# Shaping a minibinder against an Aliivibrio TetR/AcrR regulator

The starting design is a 64-residue minibinder whose two helices lie against a TetR/AcrR family transcriptional regulator from Aliivibrio.

Target sequence: MKAPKKISKKEVILLAAKDAFRKNGVDKTSMDTLAALANVSKSTVYNYFSSKEELVIELLGDLWRESMEHAENNISNKGDIKTQLEHLLLSEINLVTSEEYLNLSKVSIGYFLYRSGGDREKECLQNMLKKETVLLRWLQKMIDSKQLFIENKYHAECQLQSLICNPAYWCQAIGIKPLLTDNEKLQLAKRTADLFLSYYQKPNSSECLN

Starting binder: SDDDSDEDRAERIEKIKKELIEMIEIAKAKLEEAKKNGASDAEIRFLEWILMQLQGMYSQADAA

The two are predicted to dock like this:
């Protein structure tokens, strides 16, 4: 005797949360409201998520994956290494300048800093983030094909993120500058790609060669 | 008013800077503990990402 498996209750709750947080914000959305919107019991919601902040963290991970997977699917059709990097960077700029990202990322940072992390919550976060980012996968491909010369790809990714987030996110996150225009985003992607490639397209052991 | 806006902005920035300093210290402590306890690469990278965001926000607030 077999029972067919339906769409996961967890997925239904996440879809309801995504819609509610987008429409009304995280602060104005309760766990009870999410249970009602998902058409599940309150205890069912708490079986999957101990707080709405855990929902926020998982939605942030989903937002990262969705944005970057589109860029990755088209990367091989974008020509040379510079054009490919520009597309990845523009996708990340569009992500970090979005209002949904701004709201979810700020809640996620606060939640993780102020909770004494239980093992379950750390495991949940690690499972959400354990896949390499699209940018890290792209960097590894360029290292393997000897198109880039990077000793630590995680540091290189961090450098790219800092170059993007300085003009595109940090000022906006604290409310002192407006969001970038579309032209400003494009120019940021181009300048960041140029700067990054000027350093990493050549071996960093030049002192051995003079 | 322009004068009220400037004083209100400066007060908001000072409050933001104080909050960011506290958050940065917490993030540094969590990162150090994670490294000592042999946390996964994913957890360490996420804590490093958090610290980078907070330090970047502080730098912008301090320069404002």
């Amino acid at each position: 005797m077999k029972a067919p498996k339906k769409i996961s209750k967890k997925e239904v709750i996440l879809l309801a949360a995504k819609d509610a947080f987008r429409k009304n914000g995280v602060d104005k959305t309760s766990m009870d409201t999410l249970a009602a919107l998902a058409n599940v019991s309150k205890s069912t919601v708490y079986n999957y998520f101990s707080s709405k902040e855990e929902l926020v963290i998982e939605l942030l991970g989903d937002l990262w994956r969705e944005s970057m997977e589109h860029a990755e699917n088209n990367i091989s059709n974008k020509g040379d290494i510079k054009t490919q990097l520009e597309h990845l960077l523009l996708s990340e700029i569009n992500l970090v300048t979005s209002e949904e990202y701004l709201n979810l990322s700020k809640v996620s940072i606060g939640y993780f800093l102020y909770r004494s992390g239980g093992d379950r919550e750390k495991e949940c976060l690690q499972n959400m983030l354990k896949k390499e980012t699209v940018l890290l996968r792209w960097l590894q491909k360029m290292i393997d094909s000897k198109q880039l010369f990077i000793e630590n790809k995680y540091h290189a990714e961090c450098q790219l993120q800092s170059l993007i987030c300085n003009p595109a996110y940090w000022c906006q996150a604290i409310g002192i500058k407006p969001l970038l225009t579309d032209n400003e985003k494009l120019q940021l992607a181009k300048r960041t790609a140029d700067l990054f490639l000027s350093y990493y397209q050549k071996p960093n052991s030049s002192e051995c060669l003079n | 008013s322009d004068d009220d806006s400037d004083e209100d902005r400066a007060e908001r920035i000072e409050k933001i800077k104080k909050e960011l300093i506290e958050m940065i210290e917490i993030a540094k402590a969590k990162l150090e503990e994670a490294k000592k306890n042999g946390a996964s690469d994913a957890e360490i990278r996420f804590l490093e990402w958090i610290l980078m965001q907070l330090q970047g926000m502080y730098s912008q607030a301090d320069a404002a």

The binder's first helix touches the target around L113 and I174. Its second runs along a largely nonpolar surface, from the target's L125 and L129 past I109 to W170. Every structure and binding effect here, however plausible, is a prediction and has not been measured.

Each variant is compared with the template, the best design so far. Mutations are always in the binder.

## I to V at position 13, M to L at position 52

I13 rests on the target's I176, and M52 on its C158, S162 and W170. What do two conservative mutations do?

The variant ranks far lower, with no reliable placement on the target. Shorter side chains may fall short of their partners, though either mutation could be responsible.

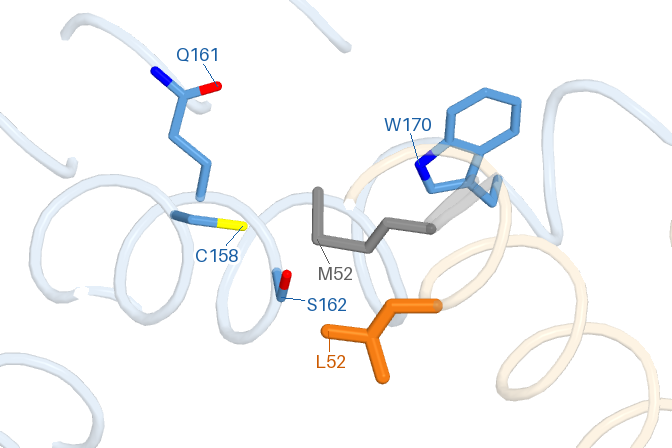
M to L at position 52 beside C158, S162 and W170, with the old side chain gray, the new one orange and target residues blue. Throughout, dashed lines are the polar contacts of just the one model drawn; the text counts only contacts that most of the models share.

## R to V at position 45, W to F at position 49

R45 lies against the target's Y154, and W49 against its I109. How do smaller residues fare?

They are predicted to diminish binding, and the pose becomes uncertain. Reduced packing surface is a possible cause.

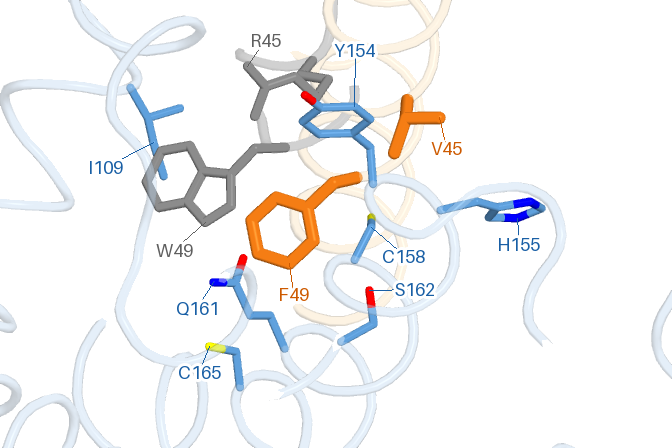
W to F at position 49 and R to V at position 45, near target I109 and Y154.

## R to N at position 45, F to M at position 46, I to D at position 50

R45 meets the target's Y154, F46 its F112, L125 and L129, and I50 its L113. What follows from changing all three?

The ranking falls far lower, and no dependable pose emerges. Burying aspartate's charge against leucine is a likely cost, although it is not tested alone.

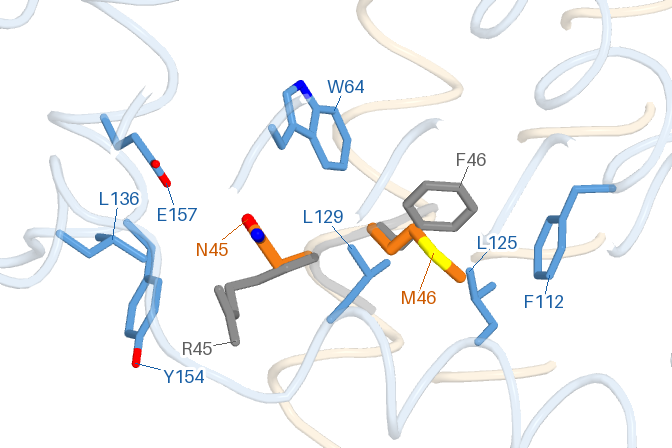
F to M at position 46 and R to N at position 45, overlaid on the template's pose near target F112, L125 and Y154.

## F to W at position 46, M to Y at position 57

F46 sits by the target's F112, L125 and L129, and M57 among its Y169, W170, A173 and I174. How do larger aromatics compare?

Predicted binding is greatly diminished, with no trustworthy pose. Either ring may crowd its site.

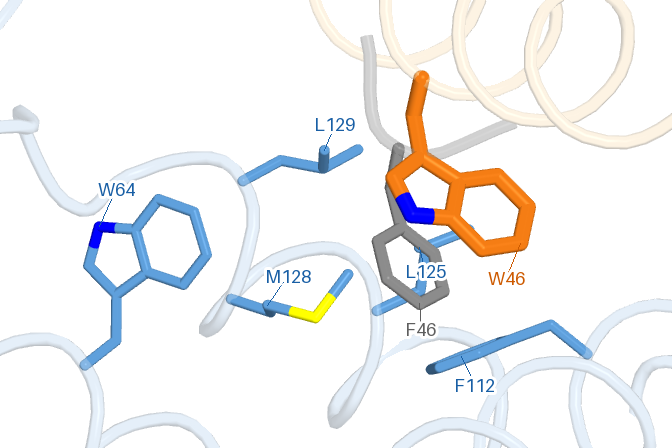
F to W at position 46, near target F112, L125 and L129.

## A to V at position 42, E to K at position 43, A to E at position 64

A42 grazes the target's L129 and K130, E43 its K122 and Q126, and A64 its I176. Do such light contacts matter?

This variant ranks far lower and cannot be placed confidently. A lysine facing the target's K122 could be repelled, but the three mutations are not separated.

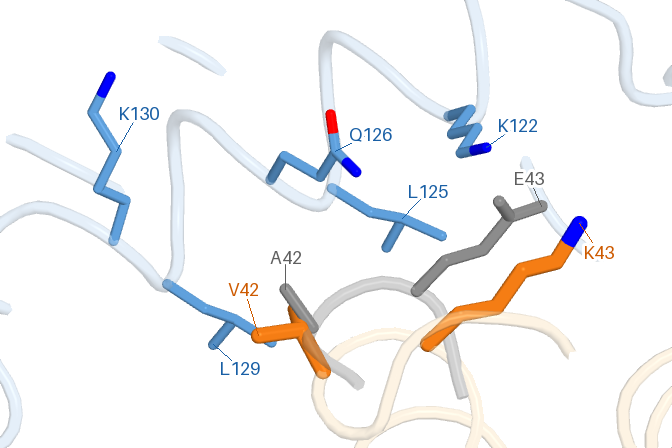
A to V at position 42 and E to K at position 43, near target K122, Q126 and L129.

## R to K at position 9, A to L at position 42

R9 brushes the target's I176, and A42 its L129 and K130. What changes with this pair?

The ranking stays about level, so the starting design remains the template. L42 packs against the target's L129, but K9 has no lasting contact and M52 loses the target's S162. Gains and losses may cancel.

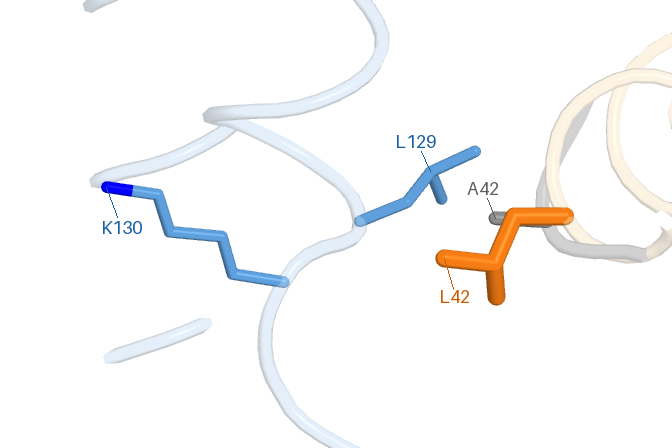
A to L at position 42, near target L129 and K130.

## R to F at position 9, Q to N at position 53

R9 only skims the target's I176, while Q53 touches its I109 and hydrogen-bonds to its W170. What do a ring and a shorter amide bring?

Together they are predicted to boost binding, and this becomes the template. F9 packs on the target's I176, plausibly a better nonpolar match. N53 keeps the hydrogen bond without the I109 contact, and M52 loses the target's C158 and S162.

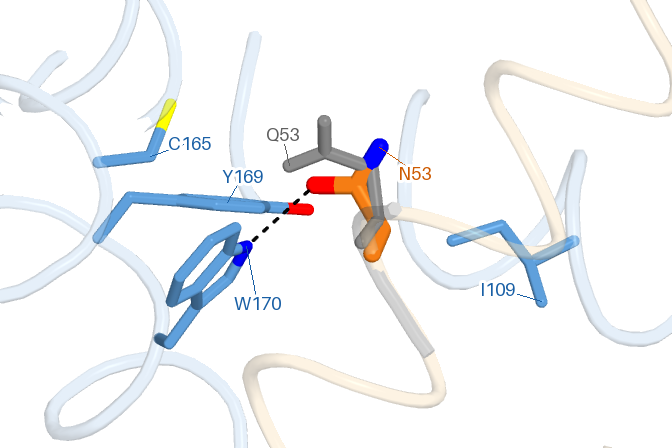
Q to N at position 53, near target I109 and W170.

## K to R at position 15, M to F at position 52

K15 makes no consistent contact, and M52 now packs only on the target's W170. How does this pair rank?

It ranks higher, and both mutations carry forward. F52 spans the target's C158, Q161, S162 and W170, although Q60 loses a hydrogen bond to the target's N166. Since R15 also lacks a consistent contact, the broad ring is the likelier contributor.

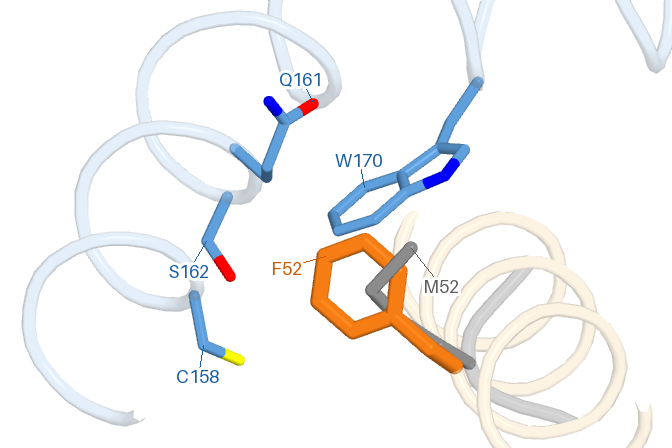
M to F at position 52, near target C158, Q161, S162 and W170.

## F to A at position 46, Q to A at position 60

F46 covers the target's F112, L125, M128 and L129, and Q60 meets its C171. What happens when both are trimmed?

The variant ranks higher and becomes the template. A46 keeps only the target's L125, while A60 touches its W170 and C171. Binder W49 and L54 gain the target's M128 and L113 respectively, though A42 and L47 lose contacts. Less bulk may let the helix settle differently.

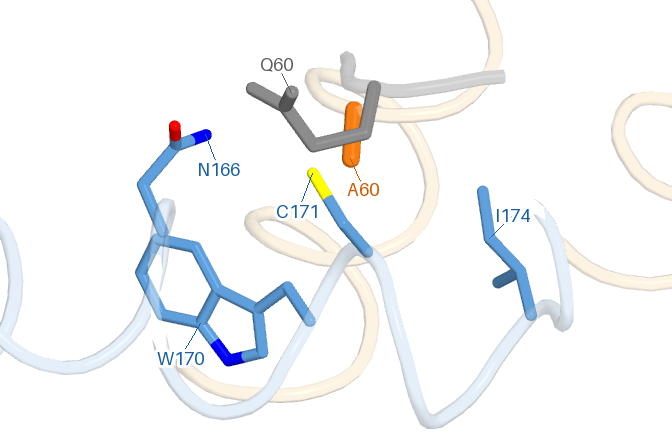
Q to A at position 60, near target W170 and C171.

## F to K at position 52, N to Q at position 53, A to V at position 60

F52 contacts the target's C158, Q161 and W170, N53 hydrogen-bonds to that tryptophan, and A60 touches it and C171. What is the combined effect?

The mutations are predicted to diminish binding sharply. Q53 keeps the hydrogen bond and V60 adds the target's I174 and I176, but K52 retains only its C158. Trading the ring for a charge probably hurts.

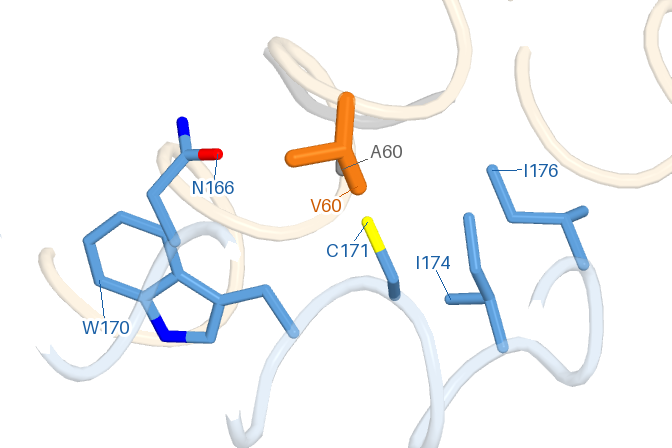
A to V at position 60, near target W170, C171, I174 and I176.

## E to N at position 43, N to I at position 53

E43 has no stable partner here, and N53 hydrogen-bonds to the target's W170. Where does this variant land?

It ranks far lower. N43 finds no partner, and I53 packs on the target's I109 without the hydrogen bond, which may leave the tryptophan's NH unsatisfied. Binder F52 and M57 also lose contacts.

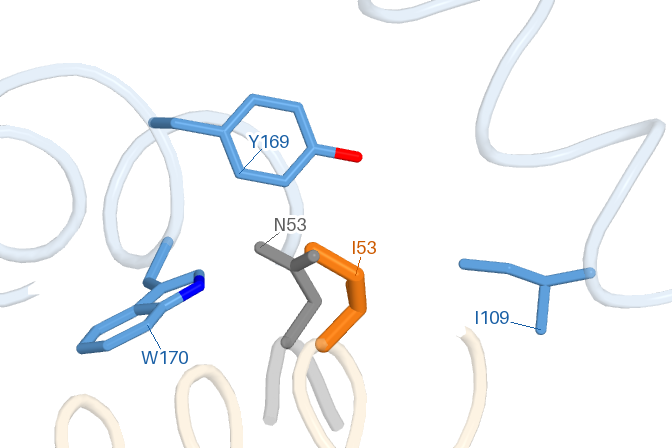
N to I at position 53, near target I109 and W170.

## M to Q at position 23, D to E at position 41

M23 leans on the target's L113, and D41 has no regular contact. Does the ranking move?

It is essentially unchanged, and the template stays. E41 remains free, while Q23 keeps the L113 contact and hydrogen-bonds to the target's Y114. That bond may merely repay the cost of displacing water from an amide.

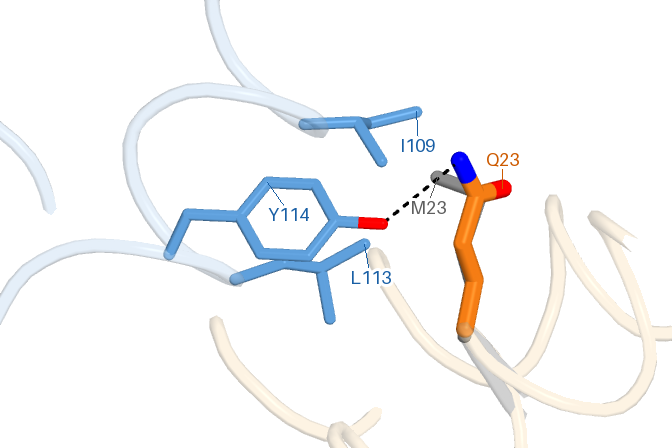
M to Q at position 23, near target L113 and Y114.

## I to V at position 50, F to K at position 52, A to V at position 60

I50 packs on the target's I109, F112 and L113, F52 on its C158, Q161 and W170, and A60 on its W170 and C171. How does this combination fare?

Predicted binding is again much diminished. V50 and K52 hardly reach the target, V60 shifts toward its N166 and I176, and other packing loosens. K52 and V60 have now twice accompanied a large drop, so either could be the cause.

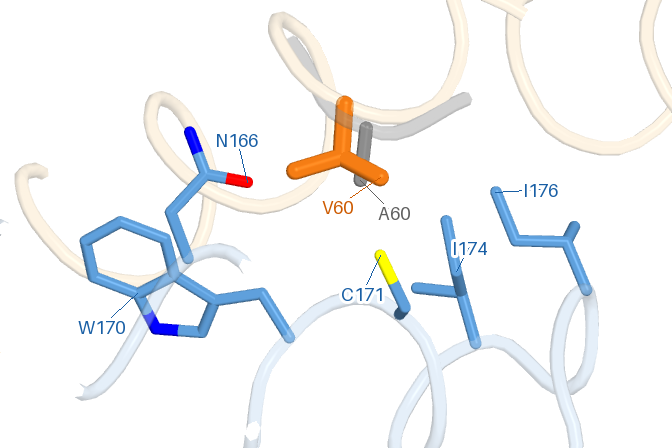
A to V at position 60, near target N166, C171 and I176.

## I to Y at position 26, K to L at position 30, R to K at position 45

I26 touches the target's L113 and Y114, K30 hydrogen-bonds to its backbone at F112, L113 and R115, and R45 grazes its L129 and K130. What do these swaps do?

The variant ranks far lower, without a credible pose. Leucine's side chain cannot donate those hydrogen bonds, which may explain part of the drop.

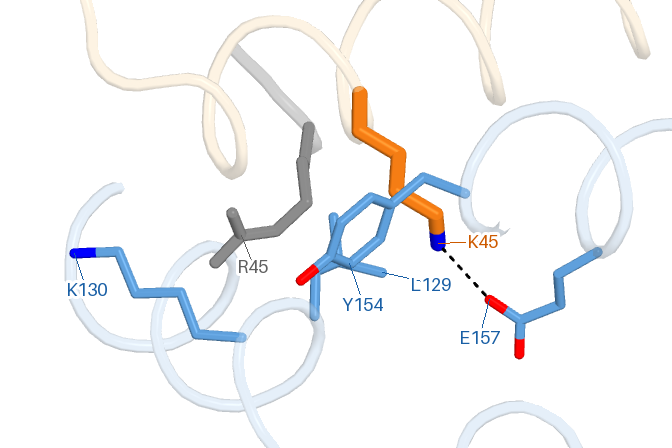
R to K at position 45, near target L129 and K130.

## F to Y at position 52, L to W at position 54

F52 lies on the target's C158, Q161 and W170, and L54 on its I109 and L113. What does added bulk do?

It is predicted to diminish binding greatly, leaving the placement unresolved. The hydroxyl or the large indole may not fit.

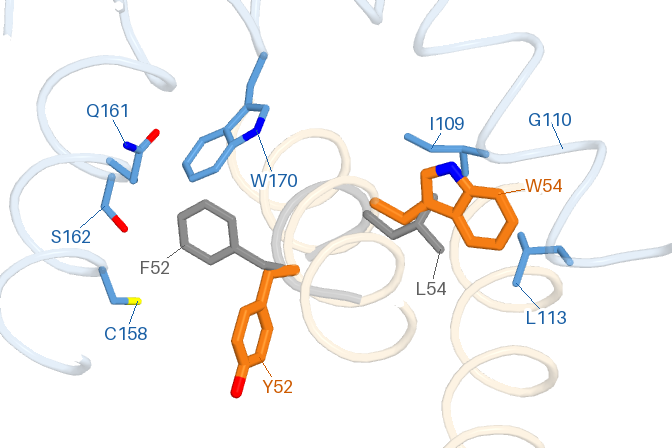
F to Y at position 52 and L to W at position 54, overlaid on the template's pose near target I109, L113 and W170.

## D to E at position 41, A to V at position 46, I to V at position 50

D41 lacks a steady partner, A46 touches the target's L125, and I50 its I109, F112 and L113. What comes of redistributing bulk?

The variant ranks higher and becomes the template. V46 reaches the target's F112, L125 and L129, V50 keeps its I109 and L113, and E41 stays free. Binder R45 gains the target's L129, while I26 loses its Y114. Valine at 46 plausibly fills space that alanine leaves open.

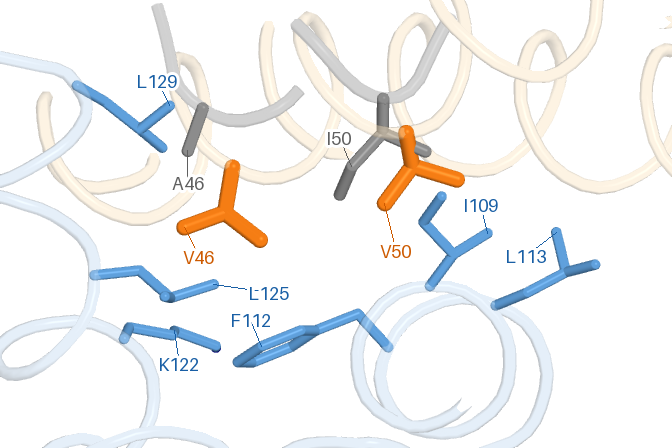
I to V at position 50 and A to V at position 46, near target I109, F112, L113 and L125.

## The resulting design

This last template is the best overall, ranking far higher than the start with a confidently predicted interface. It carries F9, R15, E41, V46, V50, F52, N53 and A60.

Final binder: SDDDSDEDFAERIERIKKELIEMIEIAKAKLEEAKKNGASEAEIRVLEWVLFNLQGMYSAADAA

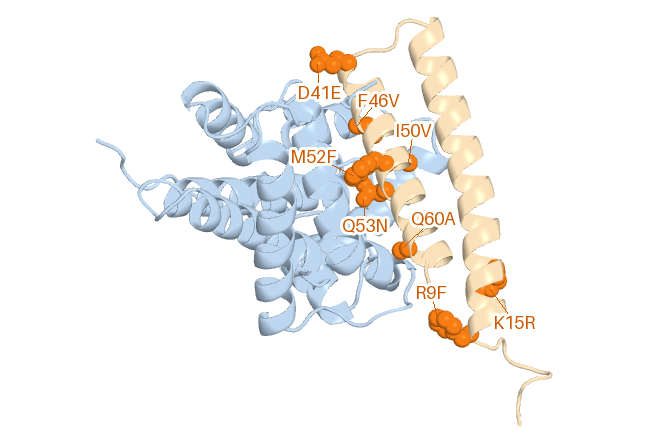
The whole final complex, with the target pale blue, the binder pale orange and side chains that differ from the start as orange spheres.

## What this target wants

The predictions favor a mostly nonpolar second helix. Binder W49, V50 and L54 cover the target's I109, with a compact residue at 46 beside its L125. Around the target's W170, they favor phenylalanine at 52, a hydrogen-bonding amide at 53, methionine at 57 and alanine at 60. On the first helix, F9 meets the target's I176 and K30 hydrogen-bonds to its backbone. At the edge, E43 forms a salt bridge with the target's K122.

The predictions argue against charges at 50 or 52, lysine at 43, larger rings at 46, 54 or 57, and losing the hydrogen bonds from 30 or 53. Because every variant combines mutations, these preferences remain inferences.